The target is a DUF6877 family protein from Companilactobacillus sp. 419-1.2, possibly a single domain of it: MDDYFKPDTKSLMKKNPIEIFQEIYLKLPYWVATDIDNRMQDWIRMGGRANDRYMWAQIDYSKASLEMGGRKGEL

The starting binder is a nanobody: QVQLVESGGGLVQAGDSLRVSCAGSGFDISRVLMGWFRQAPGKEREFVASIRKDGSTEYADSVRGRFTISRDNAESMMYLQMNSLKPEDTAVYYCAAGFVLAGQVLSGSSFPYWGQGTQVTVSS

Predicted complex (target, then binder):
Amino acid sequence: MDDYFKPDTKSLMKKNPIEIFQEIYLKLPYWVATDIDNRMQDWIRMGGRANDRYMWAQIDYSKASLEMGGRKGEL
Amino acid sequence: QVQLVESGGGLVQAGDSLRVSCAGSGFDISRVLMGWFRQAPGKEREFVASIRKDGSTEYADSVRGRFTISRDNAESMMYLQMNSLKPEDTAVYYCAAGFVLAGQVLSGSSFPYWGQGTQVTVSS
């Protein structure tokens, strides 16, 4: 119940890439969001883990997209 | 510029039905996770229902069988049909939007966007 409404504030651990992506999904250009969604799903389905470097690379990609979109509005 | 605006709340008697609505703008509701939460006075906000982009639904046990979540993608509207209402259902109802990766369970991080809420009051 509390997990749906409030983040767990007692943990000192960072949010994992899936959690971060879910929070920013609606802010991303739709093609970027779709691309990352597919990449993350494929990685997990192949037995990859949420905290793998590949998953963090998708977060780096999303941040670059948000920064460029925020500056120019059309990238 | 995600915006969510609830409407349709009101005062009803126990046993009545009521439908609350959520208008979404600034995004395509067919591509996102949508949900309803509620908060009674003095209580924490609690999950009520959700609908994923593939149409699959989930309900809190306290409302299963009485409440139905639905959406109209063409009108950018989400609905919560509430039947057999009880005084315990009295709360502010919030619509929420977000995303969950396929195959993952819902969590607090799944719903970053919220409306302002609509009051539902069920008298005995």
């Amino acid at each position: 119940m509390d997990d749906y409404f409030k983040p767990d504030t007692k943990s000192l651990m960072k949010k994992n890439p899936i959690e971060i992506f879910q929070e920013i999904y609606l802010k991303l250009p739709y093609w970027v969001a779709t691309d990352i969604d597919n990449r993350m799903q494929d990685w997990i389905r192949m037995g990859g883990r949420a905290n793998d470097r590949y998953m963090w690379a998708q977060i780096d990609y999303s941040k670059a997209s948000l920064e460029m979109g925020g500056r120019k509005g059309e990238l | 510029q995600v915006q969510l605006v609830e409407s349709g709340g009101g005062l009803v008697q126990a046993g009545d039905s009521l439908r609350v609505s959520c208008a979404g703008s600034g995004f395509d509701i067919s591509r996102v996770l949508m949900g309803w939460f509620r908060q009674a006075p003095g209580k924490e906000r609690e999950f009520v229902a959700s609908i994923r982009k593939d149409g699959s639904t989930e309900y809190a046990d306290s409302v299963r069988g009485r409440f139905t979540i639905s959406r109209d993608n063409a009108e950018s509207m989400m609905y919560l049909q509430m039947n057999s209402l009880k005084p315990e259902d009295t709360a502010v109802y919030y619509c929420a939007a977000g995303f969950v990766l396929a195959g993952q369970v819902l969590s607090g991080s799944s719903f970053p966007y919220w409306g302002q809420g609509t009051q539902v009051t069920v008298s005995s």

The site is a helical surface of the target, made up of Ile18, Phe21, Gln22, Glu23, Tyr25, Leu26, Lys27, Tyr30, Thr34, Asp37, Met40, Gln41 and Ile44. Numbering runs sequentially along each chain, with no antibody scheme. All structures and effects here are computed, and none has been confirmed by experiment.

The first step makes the replacements F99L and S109G in the nanobody's CDR3, and the predicted effect on affinity is detrimental. Neither the starting design nor this variant settles into a credible pose, so there are no contacts to explain the difference. The start remains the running best.

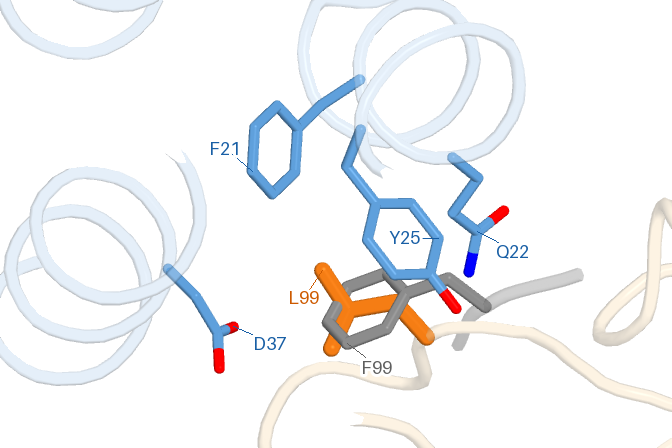
F99L near the target's Phe21, Gln22, Tyr25 and Asp37, with the old side chain in gray, the new one in orange and target residues in blue. The close-ups each come from a single predicted structure, whose polar contacts are dashed; the text counts only contacts that most of the models share.

Step two pairs R31Y in CDR1 with F99Y, and probably binds far more tightly than the running best. A defined pose appears. The binder's Tyr99 lies against the target's Phe21, Gln22, Tyr25 and Asp37, with a backbone hydrogen bond to Gln22 and a hydrogen bond to Asp37. Tyrosine plausibly suits this spot because its ring covers nonpolar surface while its hydroxyl can serve the carboxylate. The binder's Tyr31 rests on the target's Tyr30 and makes a backbone hydrogen bond to Tyr25. The replacements share the credit, and both are carried forward.

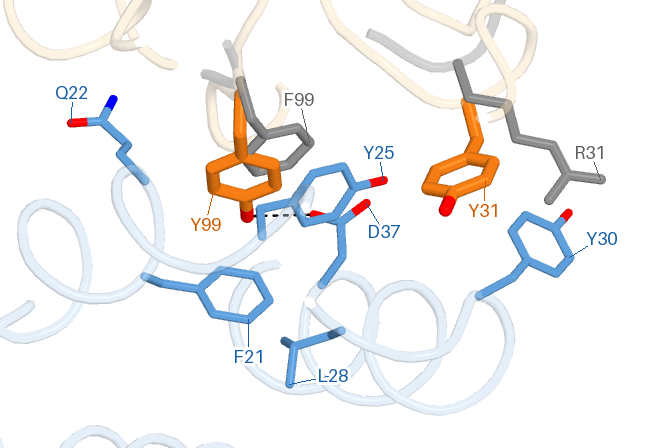
F99Y and R31Y with the target's Phe21, Gln22, Tyr25, Tyr30 and Asp37.

G108L with S110T, both in CDR3, likely leaves complex formation about where it was. Where glycine only grazed the target's Tyr4, Leu108 meets Phe5, and the binder's residues 58 to 60 pick up Tyr4. But the hydrogen bonds to the target's Gln22 from Tyr99, Ser109 and position 110 disappear, though Thr110 still leans on it. Gains and losses seem to cancel, and the pair is not kept.

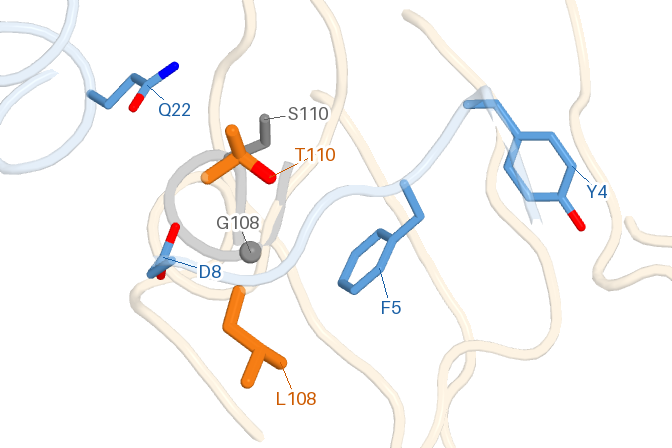
G108L and S110T with the target's Tyr4, Phe5 and Gln22.

The Y99I, G108I variant, modelled with the target, is seemingly a much weaker binder. It has no reliable pose. Gly108 had little contact to lose, so suspicion falls on position 99, where isoleucine offers neither a ring for the target's Phe21 and Tyr25 nor a donor for Asp37.

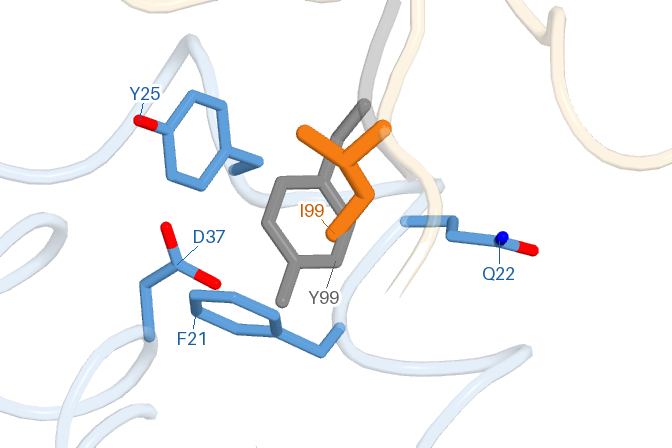
Y99I with the target's Phe21, Gln22, Tyr25 and Asp37.

Next come A97K and L101F in CDR3, which hurt predicted binding badly. The complex again loses its definition. The binder's Ala97 only brushed the target's Leu26, while Leu101 sat among Ile18, Met40, Gln41 and Ile44. A rigid ring may fit that patch poorly, or a long, charged lysine may disturb the base of the loop; this step cannot tell us which.

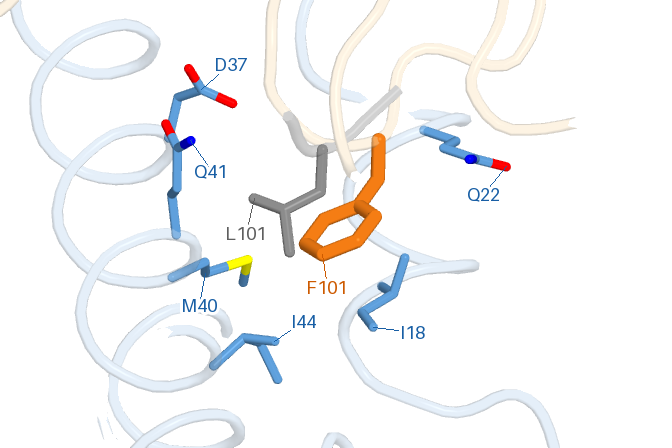
L101F with the target's Ile18, Met40, Gln41 and Ile44.

Y31L with L106V gives a predicted gain in affinity. Like the tyrosine before it, the binder's Leu31 rests on the target's Tyr30 and keeps the backbone hydrogen bond to Tyr25, so that contact needs no aromatic ring. Position 106 in CDR3 has no lasting contact either way. The pose shifts and Ser109 gives up its hydrogen bond to the target's Gln22, so the contacts do not account for the gain. This becomes the running best.

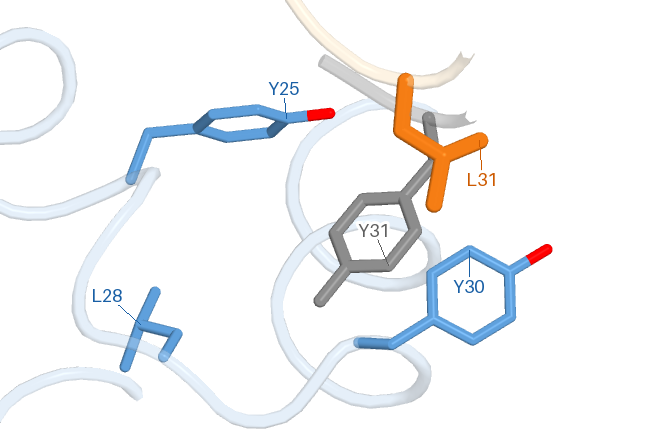
Y31L with the target's Tyr25 and Tyr30.

For Y99K with L101Y, the expected effect on affinity is severely detrimental. No dependable pose remains. Lysine could in principle pair with the target's Asp37, but lacks a flat face for Phe21 and Tyr25, while tyrosine brings bulk and a hydroxyl to the mostly nonpolar patch that held the binder's Leu101. Either could be responsible.

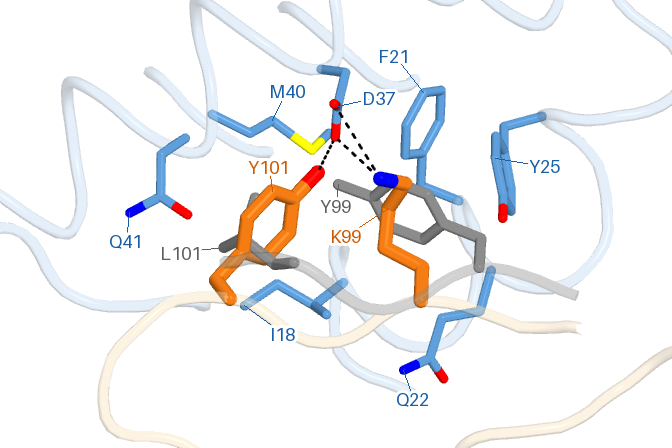
Y99K and L101Y with the target's Ile18, Phe21, Tyr25, Asp37 and Met40.

Y99W with S109Y is probably far looser than the running best. Yet the pose survives: Trp99 keeps the tyrosine's contacts, including the hydrogen bond to the target's Asp37, and also reaches Ile18 and Met40. Tyr109, like the serine, hardly meets Gln22. The binder's Ala102 trades packing on Gln41 for a backbone hydrogen bond, and Ser110 loses its hydrogen bond to Gln22. Added bulk may strain the loop, but the contacts do not explain so large a drop.

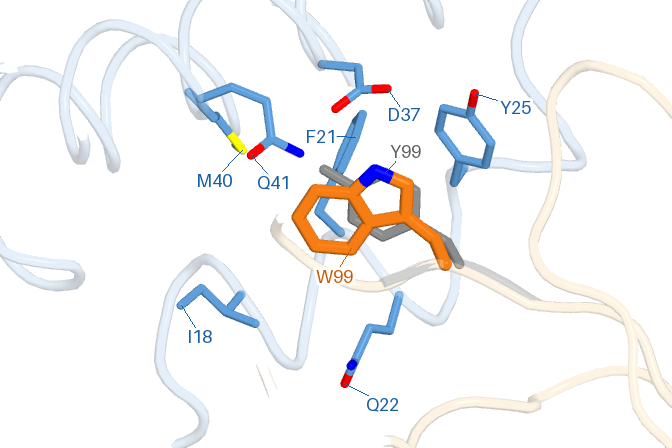
Y99W with the target's Ile18, Phe21, Tyr25, Asp37 and Met40.

Y99F, again with S109Y, likely disfavors complex formation strongly. This time no convincing pose is found. The variant differs from the previous one only at binder position 99, where tryptophan holds a pose and phenylalanine does not. That suggests the ring needs a donor for the target's Asp37, although tryptophan's larger surface could also matter.

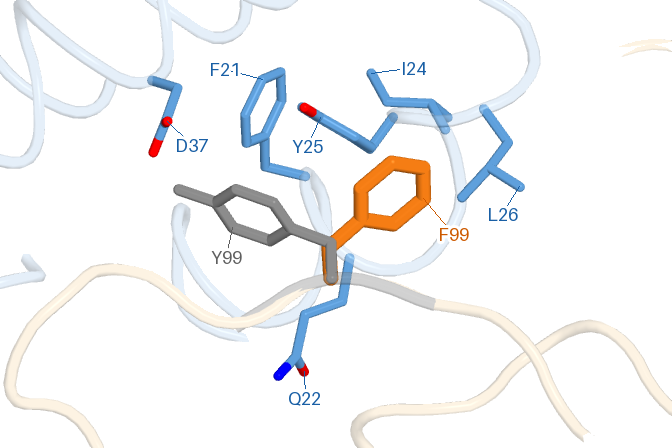
Y99F laid onto the earlier design's pose, with the target's Phe21, Gln22, Tyr25 and Asp37.

In the model, the L31E, Q104R variant looks a much weaker binder. Its placement on the target becomes uncertain. Glutamate puts a charge where the binder's Leu31 lay against the target's Tyr30, and arginine adds another where Gln104, in CDR3, skimmed Ile44. Both neighbours are largely hydrophobic and may accept a charge poorly.

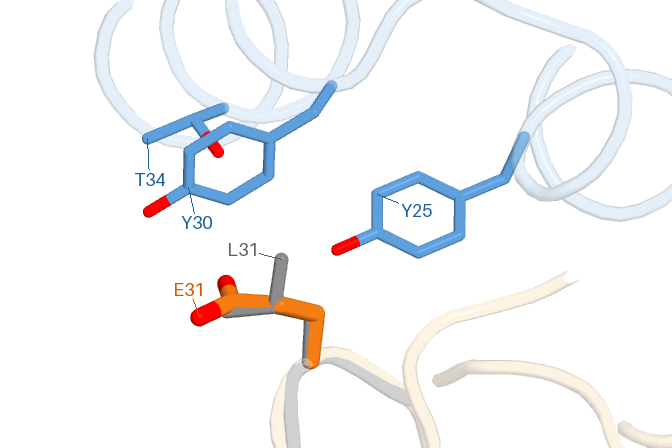
L31E laid onto the earlier design's pose, with the target's Tyr25, Tyr30 and Thr34.

F27Y in CDR1 is then tried with Y99V, and computed binding suffers heavily. The pose is lost, and with it the contact between the binder's Phe27 and the target's Leu26. Valine at 99, like isoleucine, has neither ring nor donor and could explain this alone, so we learn little about a hydroxyl at 27.

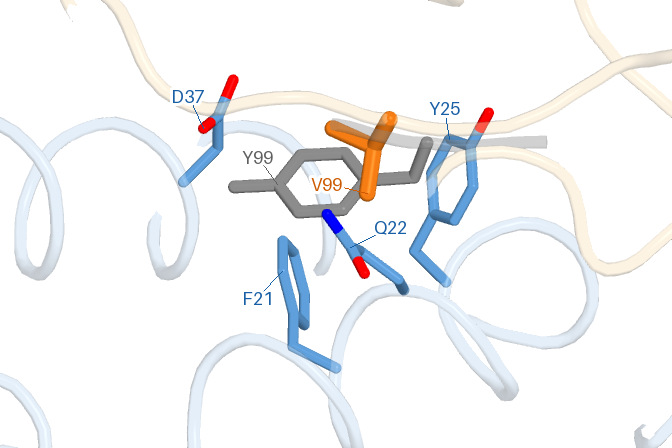
Y99V with the target's Phe21, Gln22, Tyr25 and Asp37.

Y99R with Q104M brings a large predicted loss of affinity. The nanobody docks differently: Arg99 moves to the target's Leu26 and Tyr30, with a backbone hydrogen bond to Tyr25, and Met104 leaves the edge of Ile44 for Phe21, Gln22 and Tyr25. Arginine forms no salt bridge with Asp37, so a complementary charge is apparently no substitute for the tyrosine.

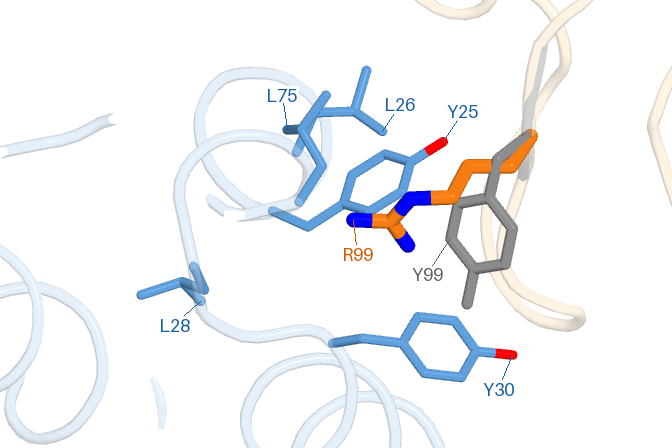
Y99R with the old binder laid onto the new pose, beside the target's Tyr25, Leu26 and Tyr30.

The computed effect of F27I with A102L on affinity is sharply detrimental. There is no trustworthy pose. Isoleucine may cover the target's Leu26 less well than the binder's Phe27 did, or leucine may be too large where Ala102, in CDR3, sat against Gln41.

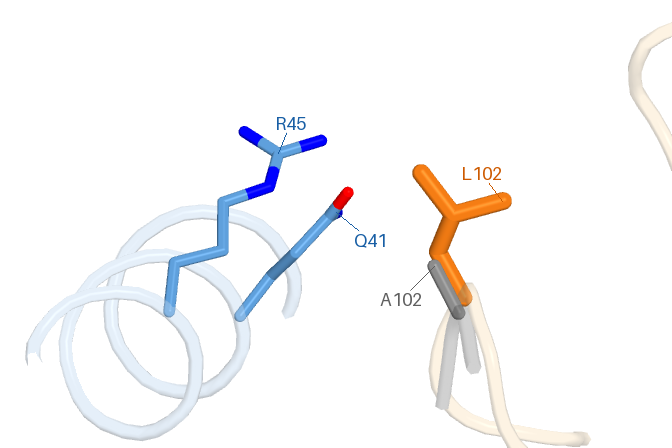
A102L with the target's Gln41 and Arg45.

Y99D with P112F is probably much looser than the running best. It too fails to dock consistently. Aspartate removes the ring and would bring a negative charge toward the target's Asp37. The binder's Pro112 only brushed Gln22, but replacing it may also change the shape of CDR3.

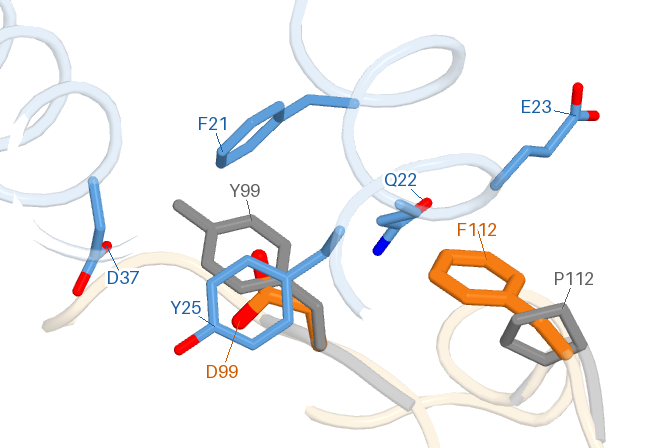
Y99D and P112F laid onto the earlier design's pose, with the target's Phe21, Gln22, Tyr25 and Asp37.

L31M with S109H likely disfavors complex formation. The binder's Met31 retains the contact with the target's Tyr30 and the backbone hydrogen bond to Tyr25, and His109 stays as marginal to Gln22 as serine was. Methionine's flexibility might carry a cost, but the contacts give no explanation. The running best is still the design from step six.

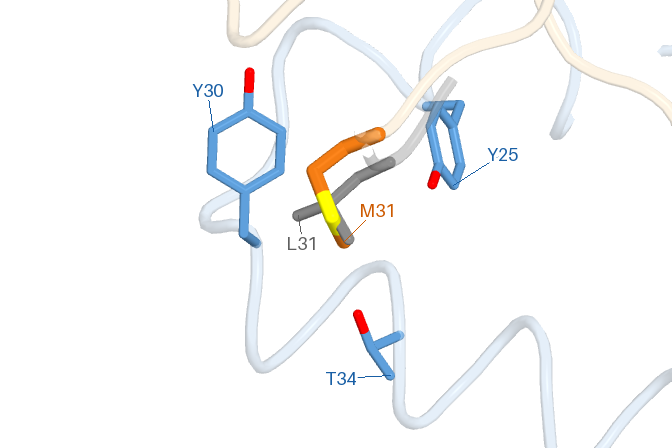
L31M with the target's Tyr25, Tyr30 and Thr34.

The variant carrying D28T and V32A, both in CDR1, is seemingly a stronger binder in the model. Thr28 just reaches the target's Tyr30, where aspartate had no stable contact, and Ala32 only grazes Tyr25 and Leu26, where valine packed against Leu26. The pose shifts, and the binder's Ser110 loses its hydrogen bond to Gln22. Shedding a charge and some bulk may let CDR1 seat better, though neither replacement is tested alone. Both join the running best.

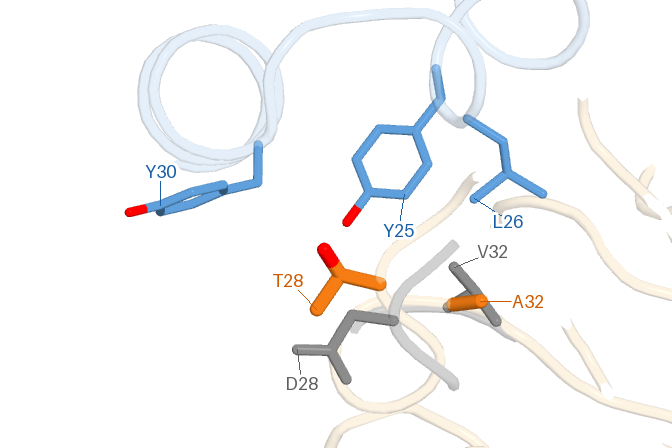
V32A and D28T with the target's Tyr25, Leu26 and Tyr30.

D54S in CDR2 with Q104F neither helps nor hurts predicted binding appreciably. Position 54 stays clear of the target. Phe104 lies against the target's Met1, Ile18 and Ile44, where glutamine by now made no persistent contact, but the extra hydrophobic surface brings no evident return. The pair is not kept.

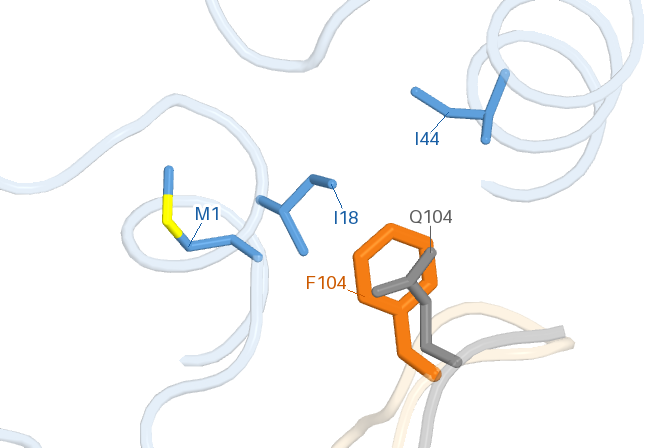
Q104F with the target's Met1, Ile18 and Ile44.

The best design overall comes from step sixteen and carries D28T, R31L, V32A, F99Y and L106V. It is predicted to bind far better than the start, with moderate confidence in the interface. Its sequence is: QVQLVESGGGLVQAGDSLRVSCAGSGFTISLALMGWFRQAPGKEREFVASIRKDGSTEYADSVRGRFTISRDNAESMMYLQMNSLKPEDTAVYYCAAGYVLAGQVVSGSSFPYWGQGTQVTVSS

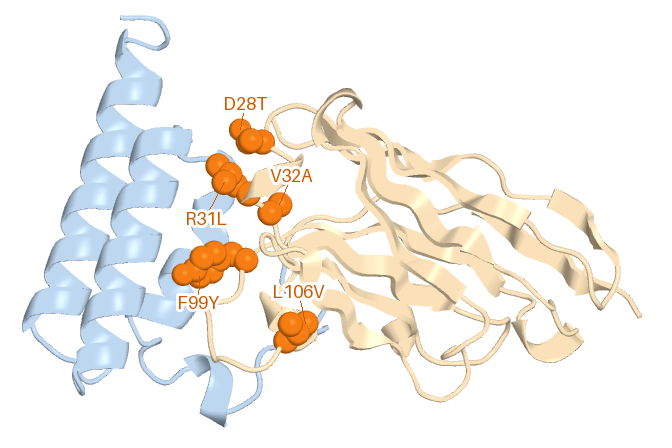
The final complex, with the target in pale blue, the binder in pale orange and the side chains that differ from the start as orange spheres.

What the predictions favor is an interface centred on binder position 99: a ring against the target's Phe21, Gln22 and Tyr25, with a donor for Asp37. Tyrosine serves best, and every design that replaces it fares far worse, though always alongside a second replacement. The binder's Lys53 in CDR2 adds a salt bridge to the same aspartate. Beside this, the favored designs keep an aliphatic Leu101 on the target's Ile18, Met40, Gln41 and Ile44, and a small Ala102 against Gln41.

The target's Leu26 is covered by hydrophobic side chains, the binder's Val2, Phe27 and Tyr113. In CDR1 the predictions favor leucine at 31, which keeps a backbone hydrogen bond to the target's Tyr25, flanked by small, neutral residues at 28 and 32. With the caution that paired replacements demand, they argue against aliphatic or charged residues at 99, aromatics at 101, charge at 31 and bulky rings at 109. Extra hydrophobic contact from positions 104 and 108 brings no predicted benefit in the pairs tried.